# Side-chain edits in a minibinder against YbgC

The target is the bacterial acyl-CoA thioester hydrolase YbgC.

Target sequence: MKPKPFKPETDNNNENYVRDKTTGLIWHRCQYRTLYADTDRSEVVYHSNYLRYFEFGRTSLMRDLAYPYKEIEAGGYVYPVFDLGISFYQPLYYDDVMYIHTRPAHLERVRLRFDYVITHAENDHLICTGFTKHCAMNLNGTPVAVDTKTVQLWKSFPQ

Starting binder sequence: MRYDLRIQIRPAETGDLEAVVEVDGEVAVIPLPGVKTFAEYNKTEHFVRFADRFFELLRERRQ

Folding the sequences together gives this model.
């Protein structure tokens, strides 16, 4: 299956956000350089490490929105993942630099979704796309409604 | 090389949770005995371990 093109454009004044020309959607962007520890004997990044790159992306996004995960948890909320998917298109190798693009996506009363796109920073090749779905819970592990500030951030995130 | 990976945590018939890992249509169900809530078991490292174990099994079967 052929992926949809991803054509990000940056703003000179705000390098943390890009607009995808294909969809018109805004994505948060951060970068990560792979470690030798991320790779197998052939210096190819293990596929499972992309889950860590997704975490890096969403935690960086929430920090830049001035609502870091540590503040969410101090307010009595946790957002465990219960469903995730990744489509892999091209590998990364040791010492490659990636751009991790993350955006808030679907929102429900007790659930939310992040979407991800990872590109190779040097050649702009699409590496992978994916999503994580999260359930809002209190610290006792009981489902609750998504907290008010998170709802506001999802609804106000630029499209 | 192209792969599609899906991992879901869901209730099993026993009421405990289970992890369902799917790679390109091949499925493994990993029981999580005694685990009844997502809150403590759903760190990224848990999902990394599910994925690593499944990819290791696939690599061994294809040698």
């Amino acid at each position: 299956m052929k992926p949809k093109p991803f054509k990000p454009e940056t703003d000179n004044n705000n390098e943390n956000y890009v607009r995808d020309k294909t969809t018109g959607l805004i994505w948060h962007r951060c970068q990560y350089r792979t470690l030798y520890a991320d790779t197998d004997r052939s210096e190819v990044v293990y596929h499972s490490n992309y889950l860590r790159y997704f975490e890096f992306g969403r935690t960086s996004l929430m920090r830049d929105l001035a609502y870091p995960y540590k503040e969410i948890e101090a307010g009595g909320y946790v957002y465990p993942v219960f469903d995730l998917g990744i489509s892999f298109y091209q590998p990364l190798y040791y010492d490659d630099v990636m751009y991790i693009h993350t955006r808030p996506a679907h929102l429900e009363r007790v659930r939310l979704r992040f979407d991800y796109v990872i590109t190779h920073a040097e050649n702009d090749h699409l590496i992978c796309t994916g999503f994580t779905k999260h359930c809002a819970m209190n610290l006792n592990g009981t489902p609750v409604a998504v907290d008010t500030k998170t709802v506001q951030l999802w609804k106000s995130f630029p499209q | 090389m192209r792969y599609d990976l899906r991992i879901q945590i869901r209730p099993a018939e026993t009421g405990d949770l289970e992890a369902v890992v799917e790679v390109d249509g091949e499925v493994a169900v990993i029981p999580l005995p005694g685990v009844k809530t997502f809150a403590e078991y759903n760190k990224t490292e848990h999902f990394v371990r599910f994925a690593d174990r499944f990819f290791e099994l696939l690599r061994e079967r294809r040698q």

All structures and outcomes here come from computation, and none has been measured in an experiment.

Round 1. Ala39Leu enlarges a binder loop residue that only grazes target Val78, Pro80, Met137 and Gly141. The prediction is essentially unchanged, so the starting design remains the template, the best design so far. Leucine settles against Val78 and Gly141, but this extra packing apparently adds little.

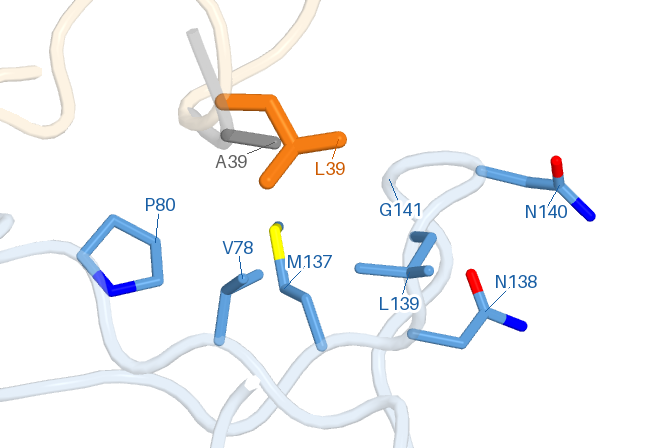
Ala39Leu near target Val78, Pro80, Met137 and Gly141, with the old side chain in gray, the new one in orange and target residues in blue. Dashes in these pictures mark polar contacts in a single prediction; the text follows the consensus of the predictions, so the two can differ.

Round 2. Tyr3Met changes a residue in the binder's first strand that rests against target His47 and Phe88 and shares a backbone hydrogen bond with Phe88. The result is a predicted gain and becomes the template. Methionine keeps these contacts, and binder Leu5 now also reaches Phe88. A slimmer, flexible side chain may let the strand seat more comfortably.

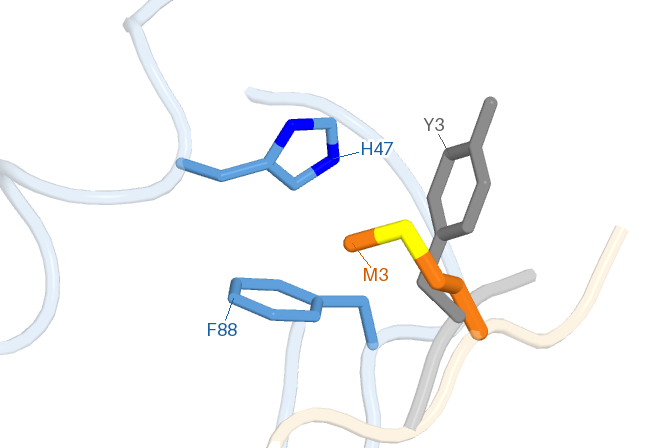
Tyr3Met beside target His47 and Phe88.

Round 3. Leu5Val shortens the strand residue that pairs with the backbone of target Ile86 and touches Phe88. It comes out behind in the prediction and is dropped. Valine retains both contacts, but others rearrange: on the target helix, for example, binder Phe47 and Phe55 gain packing while Thr44 and Ala51 lose some. The shorter, beta-branched side chain may alter how the binder's strand and helix sit together.

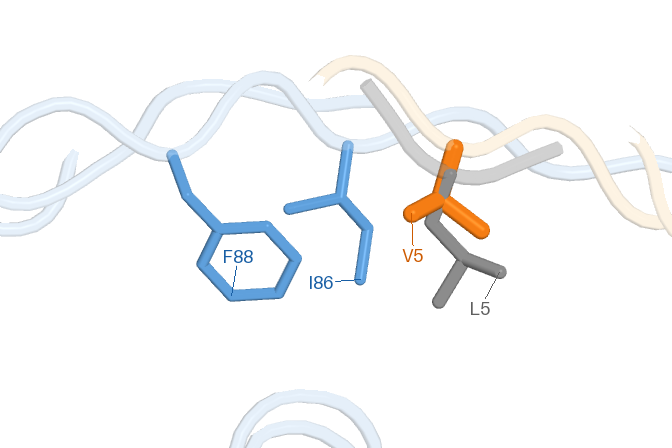
Leu5Val with target Ile86 and Phe88.

Round 4. Asn42Val replaces a polar loop residue lying against target Pro80. A large predicted loss leaves the template as it was. Valine still meets Pro80, but binder Thr44 loses its packing against target Leu51 and Arg52, and binder Thr37 its hydrogen bond to target Gly141. Asparagine probably supports a loop shape that valine adopts poorly.

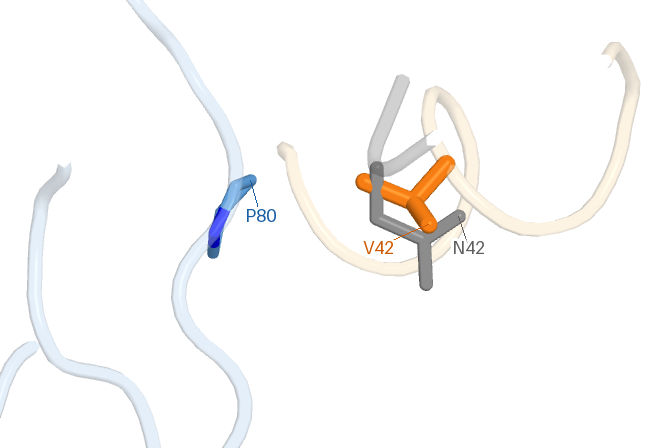
Asn42Val next to target Pro80.

Round 5. Val48Ala trims a binder helix residue nestled against target Ser48, Leu51 and Arg52. This is a predicted loss, so valine stays. Alanine scarcely reaches those residues, suggesting that the space between the two helices needs more nonpolar bulk than a methyl group supplies.

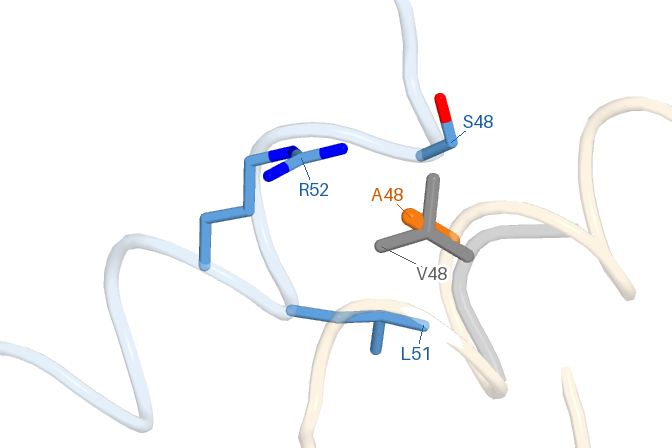
Val48Ala with target Ser48, Leu51 and Arg52.

Round 6. Glu45Arg reverses the charge of a helix residue that forms a salt bridge with target Arg52. The variant falls behind the template in the prediction and is set aside. The new arginine finds no stable partner, and the Thr37 and Thr44 contacts lost in round 4 disappear again. Trading attraction to Arg52 for a like charge is the likely cost.

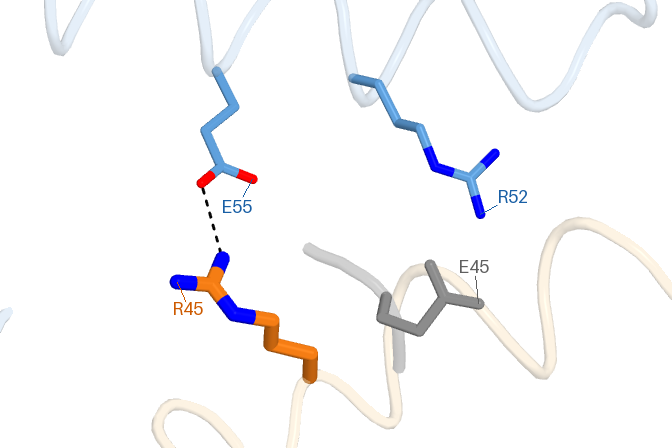
Glu45Arg near target Arg52 and Glu55.

Round 7. Arg6Asn alters a strand residue that forms a salt bridge with target Asp83, leans on Phe131 and lies near the positively charged Lys133. It comes out far behind in the prediction and is not kept. Asparagine hydrogen-bonds to the backbone of target Phe82, and the binder shifts, its Met1 taking Met3's place at target His47 and Phe88. The short polar side chain may favor a different alignment of the paired strands.

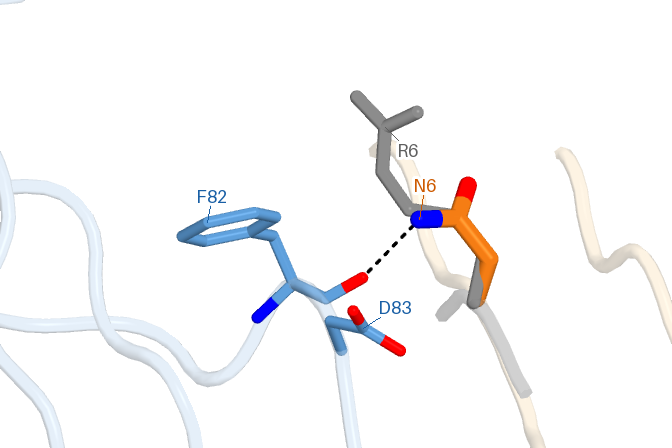
Arg6Asn with target Phe82 and Asp83, the old binder overlaid on the new pose.

Round 8. Phe54Gly removes a ring from the binder helix that has no lasting contact with the target. The edit brings a predicted gain and joins Met3 in the template. Glycine makes no stable contact either, so the contacts do not explain the result.

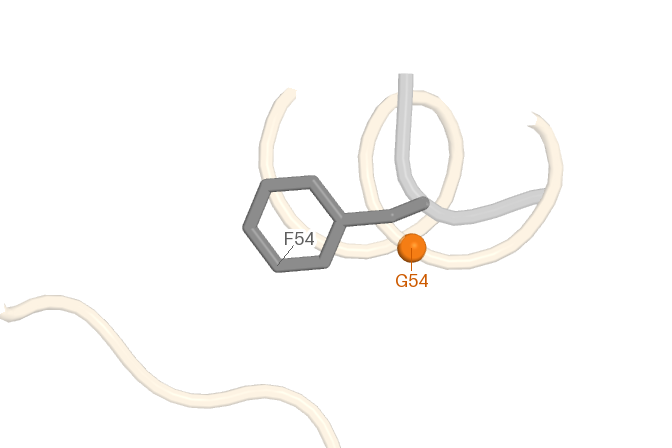
Phe54Gly, with no target residue close enough to draw.

Round 9. Asp52Pro replaces a binder helix residue that hydrogen-bonds to target Ser48. The predicted loss is large, and aspartate is retained. Proline only brushes Ser48, and although binder Leu5 gains packing against target Ile86, the same Thr37 and Thr44 contacts go missing. Proline lacks the backbone amide hydrogen that a helix relies on, so distortion probably compounds the missing bond.

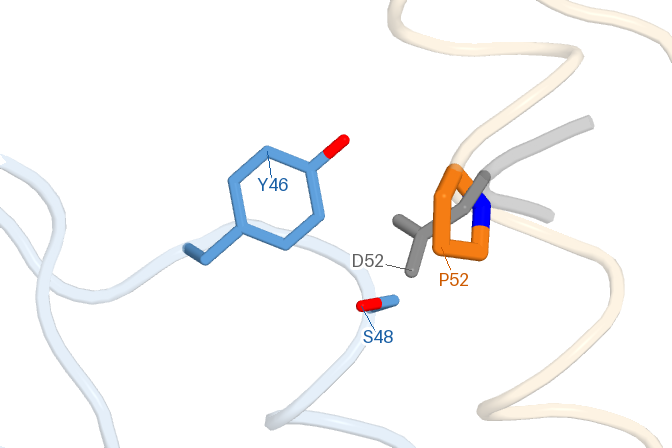
Asp52Pro beside target Tyr46 and Ser48.

Round 10. Gln8Glu puts a negative charge on a strand residue touching target Asp83. The prediction holds level, and the template stands. Glutamate keeps the contact despite the like charges, perhaps because its similar shape preserves packing while water softens the repulsion.

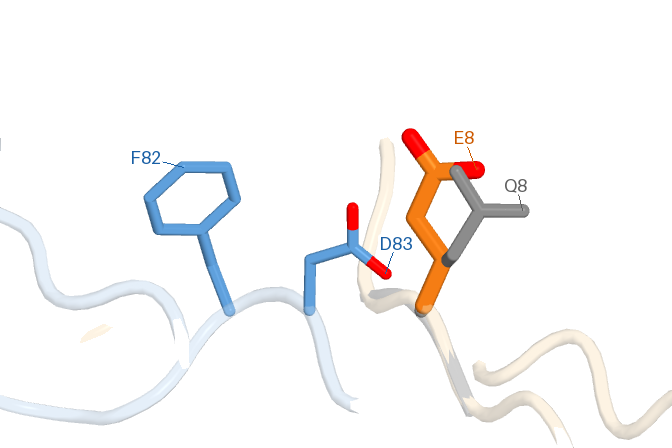
Gln8Glu with target Phe82 and Asp83.

Round 11. Phe38Leu changes a loop residue seated on target Pro80, Phe82 and Met137. There is no clear predicted gain or loss, and phenylalanine stays. Leucine covers the same residues, which suggests that this patch accepts hydrophobic bulk with or without an aromatic ring.

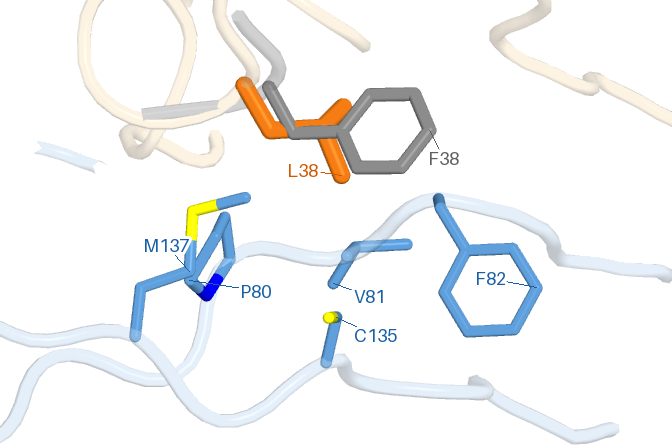
Phe38Leu among target Pro80, Phe82, Cys135 and Met137.

Round 12. Arg6Lys returns to the arginine that contacts target Asp83 and Phe131. The variant roughly ties with the template in the prediction and is not adopted. Lysine gives up both contacts and merely skims target Leu84 and Gly85. Losing the salt bridge is therefore unlikely to explain round 7 alone, and the shift of the strand may have mattered more.

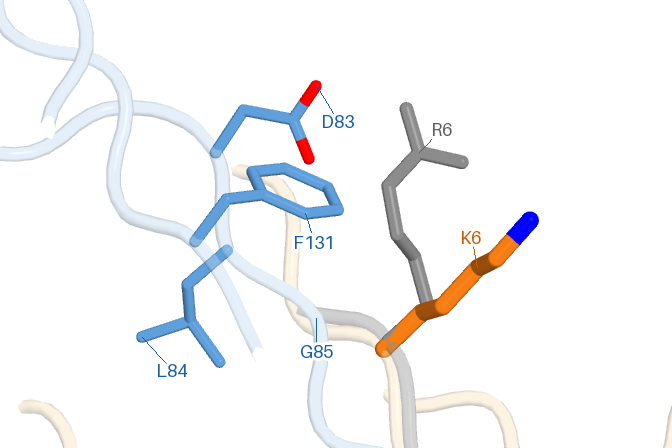
Arg6Lys with target Asp83, Leu84, Gly85 and Phe131.

Round 13. Leu5Pro revisits the strand residue that bonds to the backbone of target Ile86 and lies against Phe88. A large predicted loss rules it out as a template. The binder cannot be placed reliably, so no new contacts can be described. Proline cannot donate a backbone hydrogen bond and probably disrupts the strand pairing that valine preserved.

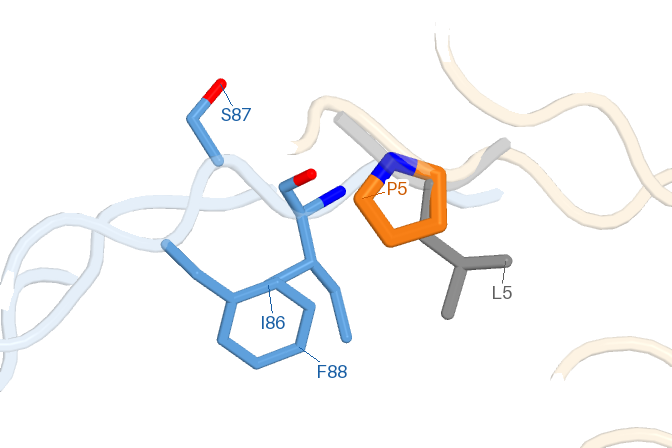
Leu5Pro near target Ile86, Ser87 and Phe88.

Round 14. Phe47Ile swaps a binder helix residue that presses against target Val81 and Leu84. With the prediction about even, the template keeps phenylalanine. Isoleucine meets target Leu51 instead, while binder Gln8 and Ala51 lose their packing against target Asp83 and Ser48, respectively. The new hydrophobic contact may offset those given up.

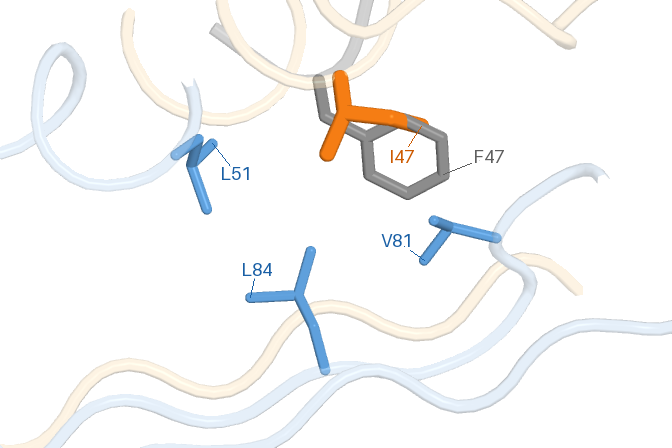
Phe47Ile with target Leu51, Val81 and Leu84.

Round 15. Tyr41Leu changes a loop residue in slight contact with target Pro80 and Val81. It comes out ahead in the prediction and is carried into the template. Leucine itself only grazes Pro80, but binder Phe38 now reaches target Cys135, while binder Thr37 loses its bond to target Gly141. The benefit may be indirect, with the smaller residue letting Phe38 settle further into its patch.

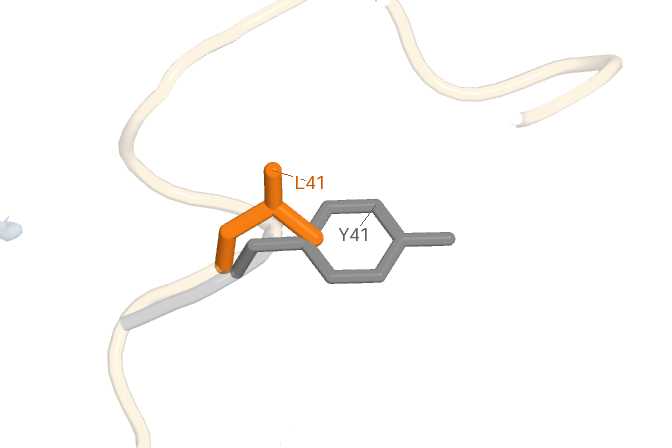
Tyr41Leu, with no target residue near enough to be shown.

Round 16. Thr37Ser removes a methyl group from a loop residue that now hardly touches target Gly141. The predicted outcome is about the same, so threonine remains. Serine restores the hydrogen bond to the Gly141 backbone. Together with round 15, this suggests that the bond contributes little by itself.

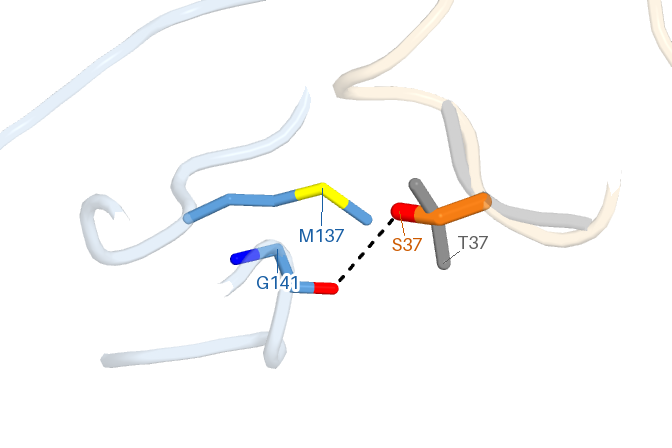
Thr37Ser beside target Met137 and Gly141.

The best design overall is Tyr3Met+Tyr41Leu+Phe54Gly, which comes out far ahead of the start in the prediction and has a confidently modelled interface.

Final binder sequence: MRMDLRIQIRPAETGDLEAVVEVDGEVAVIPLPGVKTFAELNKTEHFVRFADRGFELLRERRQ

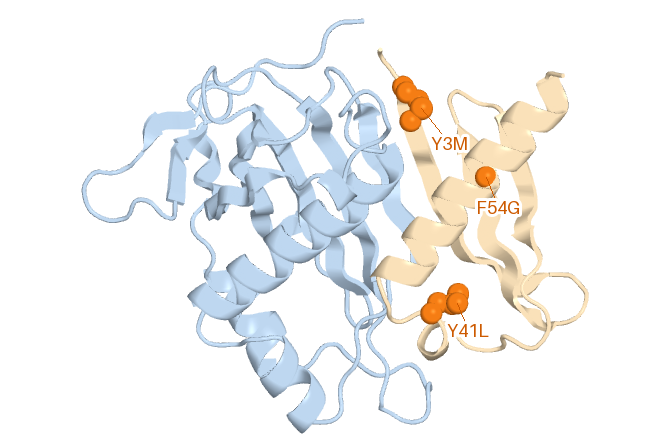
The whole final complex, with the target in pale blue, the binder in pale orange and the side chains that differ from the start as orange spheres.

The predictions favor a binder strand whose residues 3, 5, 7 and 9 pair with the backbone of target Phe88, Ile86, Leu84 and Phe82 and carry hydrophobic side chains. Methionine is preferred to tyrosine at binder position 3, and leucine to valine at 5. Position 6 does best with a long, positive side chain, either arginine or lysine.

In the binder's loop and helix, the predictions favor phenylalanine or leucine at 38, leucine at 41, asparagine at 42, phenylalanine or isoleucine at 47, and valine over alanine at 48. Polar contacts complete the modelled interface: binder Glu45 pairs with target Arg52, binder Asp52 with target Ser48, and the unedited Thr44 with target Glu55 and Arg58. Glycine is favored over phenylalanine at binder position 54 for reasons that remain unclear. The binder choices predicted to cost most are proline at 5 or 52, asparagine at 6 and valine at 42, and arginine at 45 is also best avoided.